Client: How does an antibody grip a surface where lysines, an arginine and a glutamate lie among prolines, leucine and tyrosines? That is the problem at this site on pyridoxamine 5'-phosphate oxidase from Campylobacterales.

The target is: MMDLKEIAQFLDDNAPAFLATLGTCGNPRVRPIQSPLLVGDKIYFCTANTKGLFKHIKNYNDIEFCSCAKDGTFLRLRANAVFEPNLEVKKMMFKKYPYLVNLYETPQNPKFEVFYLDHLSARMQFMNGEFKLFKA

The starting Fv is: VH: EVQLLESGGGLVQPGGSLRLSCAASGFDFWDDRMTWVRQAPGKGLEWVSSIDEDGDSTYYADSVKGRFTISRDNSKNTLYLQMNSLRAEDTAVYYCAKEQEFGILASTMGLWGRGTLVTVSS VL: DIQMTQSPSSLSASVGDRVTITCRASQSIYASLNWYQQKPGKAPKLLIYARSFLHSGVPSRFSGSGSGTDFTLTISSLQPEDFATYYCQQDLTYYLTFGQGTKLEIK

In silico complex, binder last:
Amino acid sequence: MMDLKEIAQFLDDNAPAFLATLGTCGNPRVRPIQSPLLVGDKIYFCTANTKGLFKHIKNYNDIEFCSCAKDGTFLRLRANAVFEPNLEVKKMMFKKYPYLVNLYETPQNPKFEVFYLDHLSARMQFMNGEFKLFKA
Amino acid sequence: EVQLLESGGGLVQPGGSLRLSCAASGFDFWDDRMTWVRQAPGKGLEWVSSIDEDGDSTYYADSVKGRFTISRDNSKNTLYLQMNSLRAEDTAVYYCAKEQEFGILASTMGLWGRGTLVTVSS
Amino acid sequence: DIQMTQSPSSLSASVGDRVTITCRASQSIYASLNWYQQKPGKAPKLLIYARSFLHSGVPSRFSGSGSGTDFTLTISSLQPEDFATYYCQQDLTYYLTFGQGTKLEIK
Repeated sequence: MMDLKEIAQFLDDNAPAFLATLGTCGNPRVRPIQSPLLVGDKIYFCTANTKGLFKHIKNYNDIEFCSCAKDGTFLRLRANAVFEPNLEVKKMMFKKYPYLVNLYETPQNPKFEVFYLDHLSARMQFMNGEFKLFKA
Repeated sequence: EVQLLESGGGLVQPGGSLRLSCAASGFDFWDDRMTWVRQAPGKGLEWVSSIDEDGDSTYYADSVKGRFTISRDNSKNTLYLQMNSLRAEDTAVYYCAKEQEFGILASTMGLWGRGTLVTVSS
Repeated sequence: DIQMTQSPSSLSASVGDRVTITCRASQSIYASLNWYQQKPGKAPKLLIYARSFLHSGVPSRFSGSGSGTDFTLTISSLQPEDFATYYCQQDLTYYLTFGQGTKLEIK
């Protein structure tokens, strides 16, 4: 009913999404995230390995996102986040988001990390009660 | 009013011990990394130690490793520094600092306390 | 261990002057450099993060630049409140280091 292109497009159109993680002390933690990048069959995001988000995912990689459109349509994603040492994806991330140059200088910055959504499960919910599903 | 308040400084003899505290006022720690930075009289800033929200991920400067222990009690919004085997060169004002997020991709020490003086002298 | 070396150690300048302070890292730190201002008896205050981004409330006369190992803090037109000590600091990893500081005095 829904494909990865639709998911990626919704994330782009309604940035930022809000990413939930399990804090390393067991508390729920949430923050905005706005770096979706579709490459092949994977949706990638970026962060710095000195941020709490990175530690949360390294400790427990089950995550959830929520993104909401102005008309009340919202998308929920459940996935396992997987960090990947992939320089080509990092370069694509810099191309899509030129502001990364100001923060990291180059994709080779050892602080700069990308992760993809493994075992992705998604639900888009509409105001009229209709919904679309995706399961990887 | 949002502030960090250090306490526990004072005069101690070489080889002695002190415990510093840093309490949040007007906010809760949440998942912020917390840091101790010191400054000897008339000298520059020196990073001492940092601790992540889990209380187990700790980082120390070589100059204090094995002698100082950083800890935190998130339920009390309080950061601690246990200082043992103190030396004259540990004499400094000790600041606590909270990591502050700048957008979703950057963070650094944006909130600092006023400092507490530790004097190690015979 | 990433060593940070500031230059000069001190300088004298007049209100209205353009001032440049440099900071050199012992290895590439990319854009992972912060600048702090400290006045006597006060805690350090963040000025610039990630090489070139101004912290909230910092006047636009302050700017940061550089890359890799060589970084510069510039004050385009000194004001009386700018006389202070300035520190660079790297945060490429969890192990932080500061430069030794640059004291900016009234001429």

Consultant: It has to accommodate charged and nonpolar groups side by side. All structures and outcomes here come from computation, not from an assay. HC and LC mark the binder's heavy and light chains, and numbering is sequential along each chain.

Client: Would LC Tyr30 to Lys with LC Leu92 to Tyr hurt how this binder sticks?

Consultant: Yes, it's predicted to hurt badly. Originally both residues rest against target Pro110, and LC Tyr30 also covers target Gln108 and Asn109. The candidate has no reliable pose, so its contacts are unknown and neither substitution can be singled out.

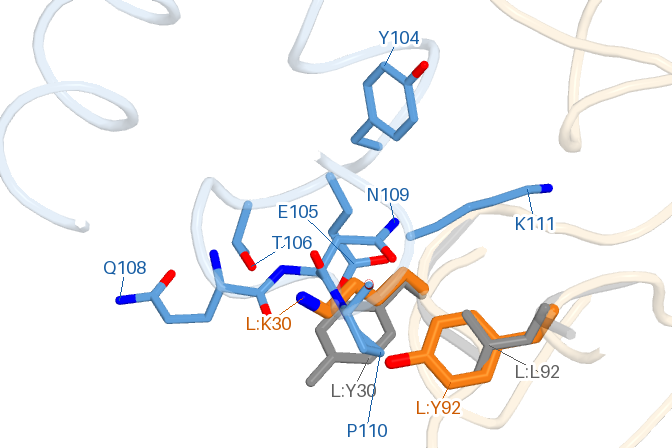
LC Tyr30 to Lys and LC Leu92 to Tyr, overlaid on the earlier pose near target Gln108, Asn109 and Pro110, with old side chains gray, new ones orange and target residues blue. Only one of the repeated predictions is pictured each time, with dashes for its possible hydrogen bonds; some don't hold up in repeat predictions, and the text doesn't count them.

Client: Does HC Arg33 to Leu improve or worsen binding?

Consultant: Neither; it looks neutral in the prediction. Leucine gives up arginine's hydrogen bond to the target Thr50 backbone. LC Tyr94 shifts its own bond there from target Asn49, which may compensate. The starting sequence remains the working design.

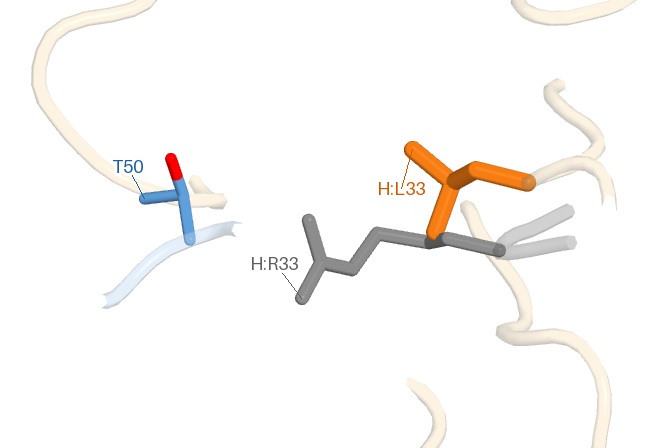
HC Arg33 to Leu beside target Thr50.

Client: Would one anticipate LC Leu92 to Asn binding less well than the working design?

Consultant: Yes, weaker binding is expected. Leucine lies against target Pro110, whereas asparagine only grazes target Asn109 and Lys111. Losing nonpolar contact with the proline ring is a plausible cause, though HC Asp31 also leaves target Arg29.

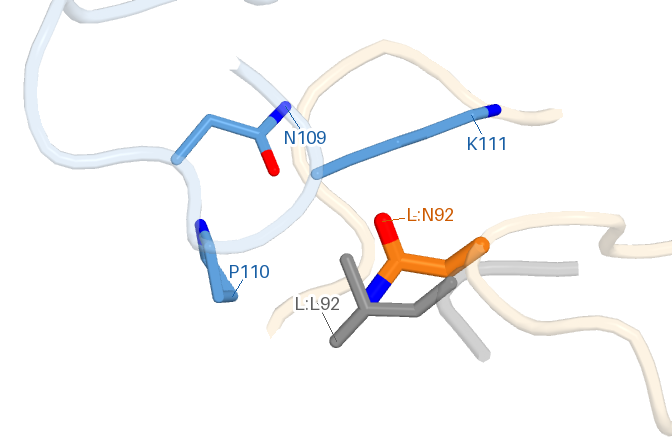
LC Leu92 to Asn near target Asn109, Pro110 and Lys111.

Client: Does HC Leu105 to Asp weaken the interaction?

Consultant: No, the modelled interaction tightens, and this becomes the working design. Leucine contacts target Cys46, Tyr99, Leu103 and Tyr104, with a backbone hydrogen bond to the last. Aspartate keeps only target Leu103, and HC Ile104 loses target Ile33. These losses don't explain the gain, though a carboxylate may suit nearby target Lys51.

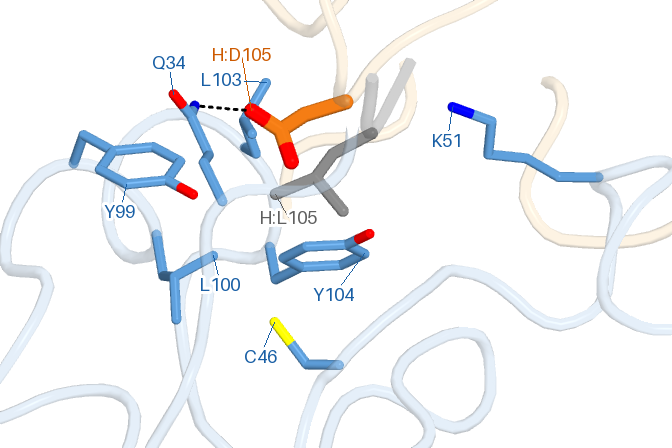
HC Leu105 to Asp among target Cys46, Lys51, Tyr99, Leu103 and Tyr104.

Client: Would swapping in LC Ala50 to Ser improve our hit?

Consultant: No, it's predicted to be a lateral change, so alanine stays. Both small residues merely brush target Asn102 and Leu103, and the added hydroxyl finds no target partner.

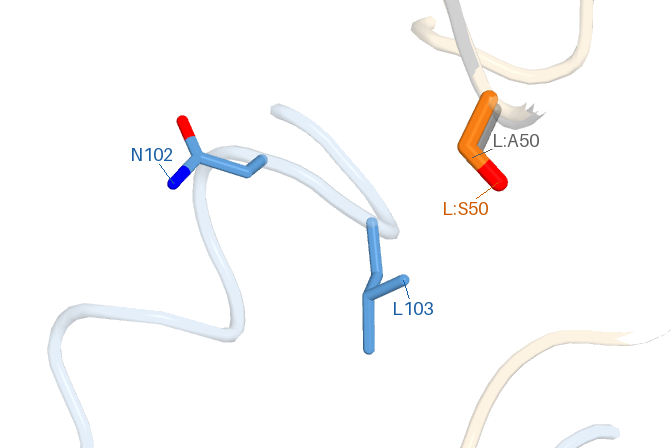
LC Ala50 to Ser beside target Asn102 and Leu103.

Client: Verdict on HC Asp105 to Trp?

Consultant: Detrimental, by prediction. Tryptophan keeps the contact with target Leu103 and adds target Gln34, Ser35, Tyr99 and Leu100. Covering more surface apparently cannot replace what the small, charged side chain offers.

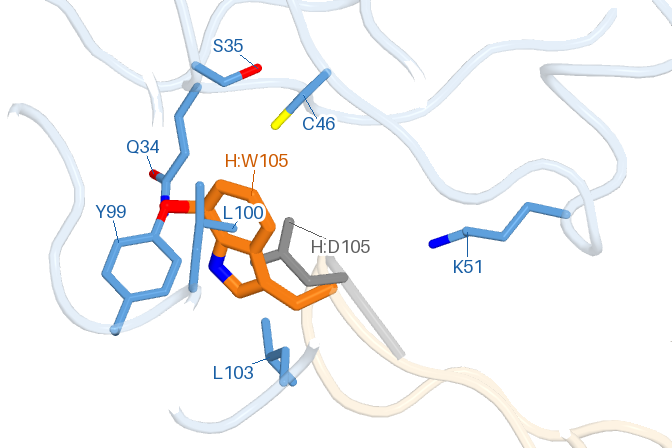
HC Asp105 to Trp among target Gln34, Ser35, Tyr99, Leu100 and Leu103.

Client: Would HC Asp52 to Glu with LC Arg51 to Gln hurt binding?

Consultant: Yes, it's predicted to hurt. The longer HC glutamate still touches target Lys55 but lacks aspartate's salt bridge. The LC glutamine only skims target Asn102, giving up arginine's salt bridge to target Glu105 and hydrogen bond to the target Val101 backbone. LC Ser67 gains a bond to target Glu105, but either lost charge pair could outweigh that.

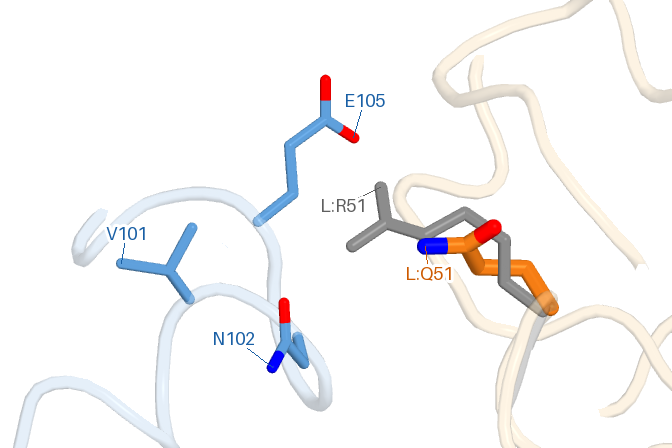
LC Arg51 to Gln near target Val101, Asn102 and Glu105.

Client: Can you tell me whether HC Ile104 to Met improves or worsens binding?

Consultant: Neither; it computes as neutral and isn't kept. Both residues contact target Pro32 and Gln34 and bond to target Lys51 through their backbone. Methionine also reaches target Pro16, to no evident benefit, so either nonpolar shape seems adequate.

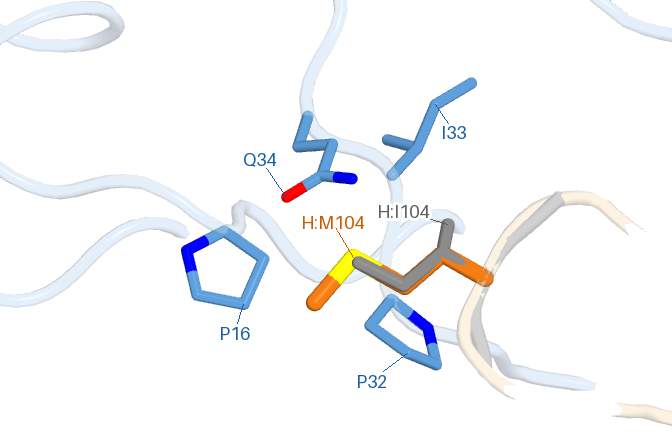
HC Ile104 to Met near target Pro16, Pro32 and Gln34.

Client: Should one expect LC Tyr30 to His to bind less well?

Consultant: Yes, weaker binding is predicted. Histidine retains target Glu105, Asn109 and Pro110 and hydrogen-bonds to target Thr106, but loses target Gln108. The salt bridge from LC Arg51 to target Glu105 also goes. The larger tyrosine ring may fit this loop better.

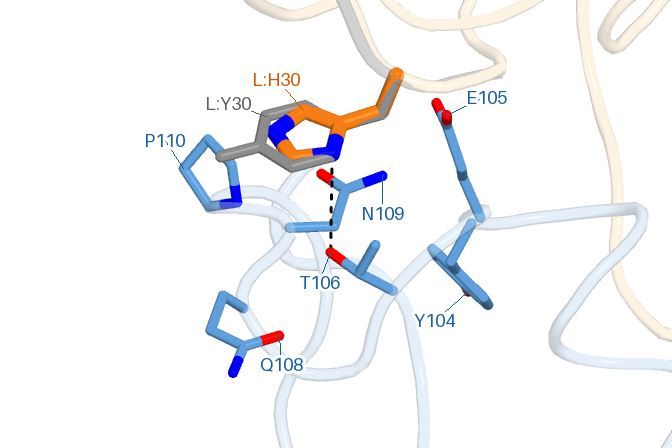
LC Tyr30 to His along target Glu105, Thr106, Gln108, Asn109 and Pro110.

Client: Does LC Ala31 to Asn with LC Leu92 to Phe weaken the interaction?

Consultant: Yes, the modelled interaction weakens. Where alanine makes only glancing contact, asparagine bonds to the backbone of target Asn102 and Leu103 and engages target Tyr104 and Glu105. Phenylalanine keeps target Pro110 and adds target Lys111. However, LC Tyr30 and LC Gly68 lose contacts with target Glu105, and LC Arg51 loses its bond to target Val101. Together the substitutions may displace useful neighbors.

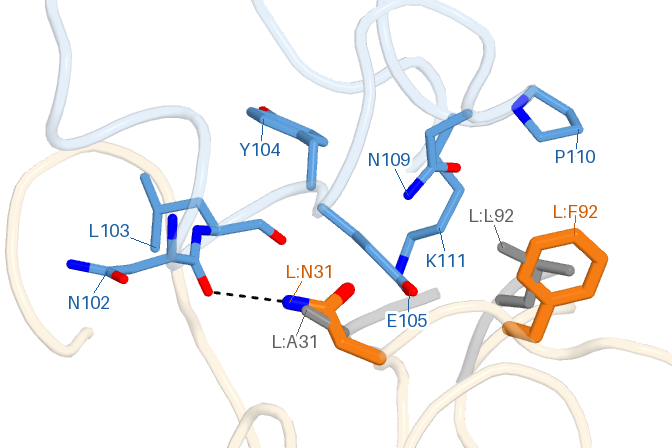
LC Ala31 to Asn and LC Leu92 to Phe near target Asn102, Leu103, Pro110 and Lys111.

Client: Would swapping in HC Asp105 to Trp with LC Arg51 to Leu improve our hit?

Consultant: No, a large setback is predicted. Tryptophan spreads beyond target Leu103 to target Gln34 and Tyr99, while leucine loses arginine's links to target Val101 and Glu105. Tryptophan alone costs less, which suggests that the arginine matters.

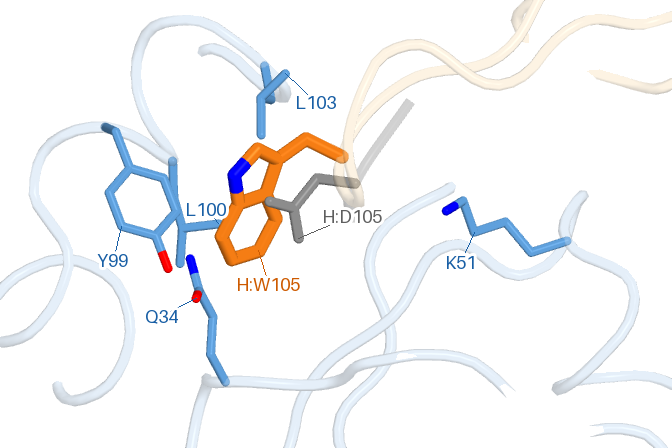
HC Asp105 to Trp near target Gln34, Tyr99 and Leu103.

Client: Verdict on HC Asp105 to Gly?

Consultant: Predicted to be detrimental. Glycine leaves target Leu103 and hardly reaches target Lys51, although HC Ile104 picks up that leucine. Smallness alone therefore seems insufficient, and the carboxylate probably contributes.

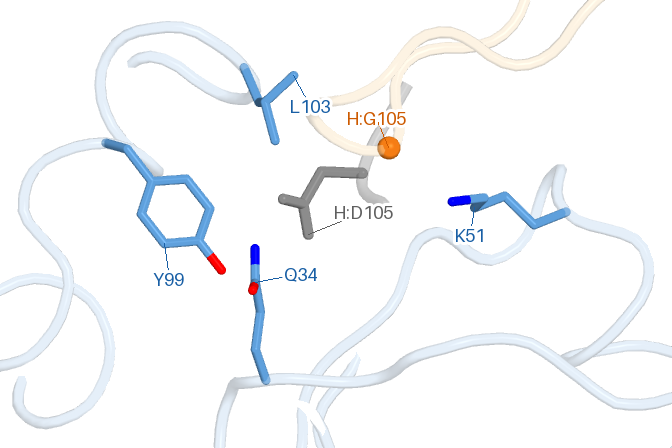
HC Asp105 to Gly near target Lys51 and Leu103.

Client: Would HC Glu99 to Asp with HC Asp105 to Leu hurt binding?

Consultant: Yes, it's expected to hurt. Neither acid at HC position 99 holds a stable target contact. Leucine regains target Tyr99 and its backbone bond to target Tyr104, while HC Ile104 loses its bond to target Lys51. Despite a new salt bridge from HC Asp54 to target Arg29, the result matches the earlier preference for HC Asp105, though the other substitution may contribute.

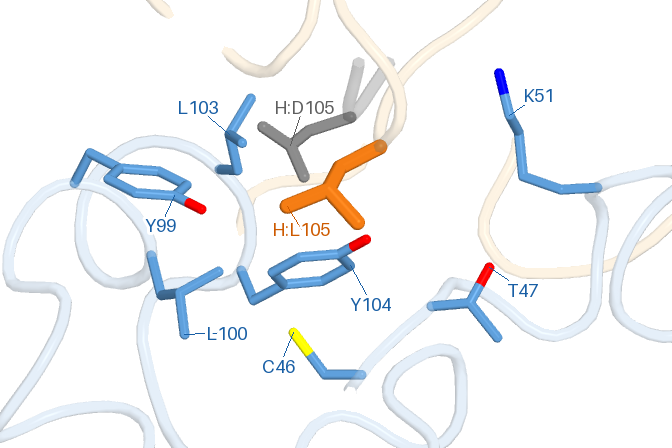
HC Asp105 to Leu among target Lys51, Tyr99, Leu103 and Tyr104.

Client: Does HC Asp28 to Gly with HC Glu53 to Asp improve or worsen binding?

Consultant: It improves predicted binding, and both join the working design. HC position 28 has no lasting target contact either way. The shorter HC Asp53 keeps the hydrogen bond to target His56 but releases target Thr24 and Arg29. Meanwhile HC Asp56 bonds to target Thr24, HC Asp54 meets target Cys25, and HC Ser57 meets target Lys55. The loop may settle better, but neither substitution can take sole credit.

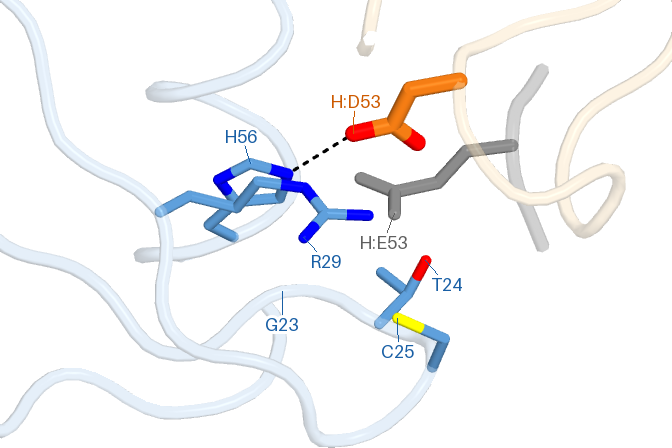
HC Glu53 to Asp near target Thr24, Cys25, Arg29 and His56.

Client: Would one anticipate weaker binding from HC Asp52 to Leu with LC Tyr94 to Asn?

Consultant: No, better binding is predicted, and both are carried forward. By now HC Asp52 scarcely meets target Lys55, whereas leucine rests against it, perhaps along its hydrocarbon stem, and HC Ser57 loses that contact. Asparagine keeps tyrosine's contact with target Thr50 but not its bond to the target Asn49 backbone. Their separate contributions are unknown.

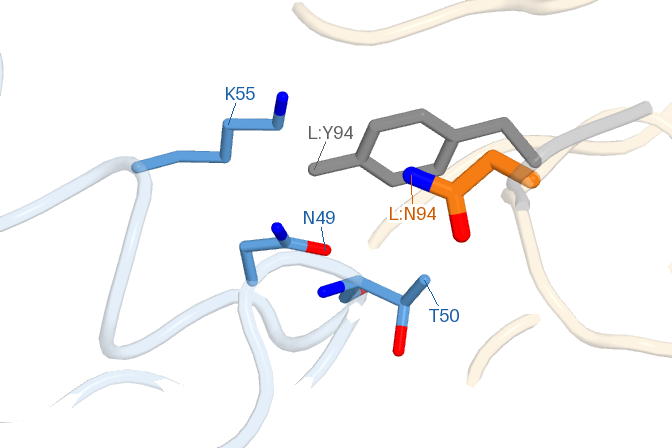
LC Tyr94 to Asn near target Asn49, Thr50 and Lys55.

Client: Does HC Ile104 to Gln weaken the interaction?

Consultant: Yes, it weakens the computed interaction. Glutamine keeps target Pro32 and Gln34 and the backbone bond to target Lys51, but loses target Pro16. Since methionine is tolerated, the likely trouble is a polar amide beside proline rings.

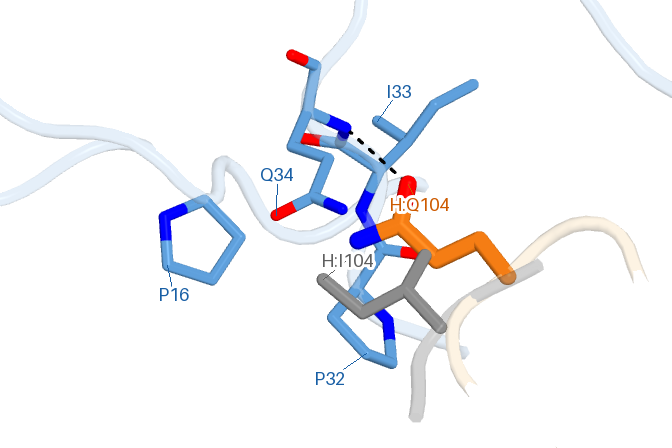
HC Ile104 to Gln near target Pro16, Pro32 and Gln34.

Client: Which candidate is best overall?

Consultant: The one carrying HC Gly28, Leu52, Asp53 and Asp105 with LC Asn94. It is predicted to bind far better than the start, with a confidently modelled interface.

Its sequence is: VH: EVQLLESGGGLVQPGGSLRLSCAASGFGFWDDRMTWVRQAPGKGLEWVSSILDDGDSTYYADSVKGRFTISRDNSKNTLYLQMNSLRAEDTAVYYCAKEQEFGIDASTMGLWGRGTLVTVSS VL: DIQMTQSPSSLSASVGDRVTITCRASQSIYASLNWYQQKPGKAPKLLIYARSFLHSGVPSRFSGSGSGTDFTLTISSLQPEDFATYYCQQDLTNYLTFGQGTKLEIK

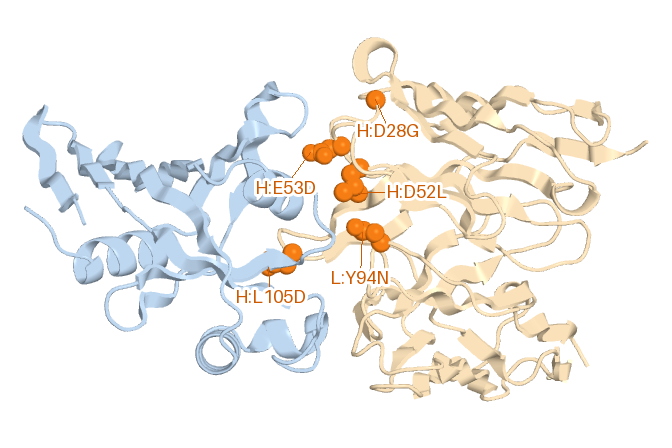
The whole final complex, with the target pale blue, the binder pale orange and side chains that differ from the start as orange spheres.

Client: So what does this target want from a binder?

Consultant: The predictions favor a nonpolar side chain at HC position 104, against target Pro16 and Pro32, and aspartate at HC position 105, which in the final complex hydrogen-bonds to target Gln34 and Tyr99. An acidic loop of HC Asp53, Asp54 and Asp56 meets target Thr24, Arg29 and His56, while HC Leu52, introduced only in a pair, rests on target Lys55.

They also favor aromatic LC Tyr30 and aliphatic LC Leu92 around target Pro110, and positive LC Arg51 opposite target Glu105. LC Asp91 pairs with target Lys111, though no candidate tests it.

They disfavor leucine, tryptophan or glycine at HC position 105, amides at HC position 104 or LC position 92, histidine at LC position 30, and combinations that remove LC Arg51. Extra contacts alone are a poor guide here, especially when neighbors lose theirs.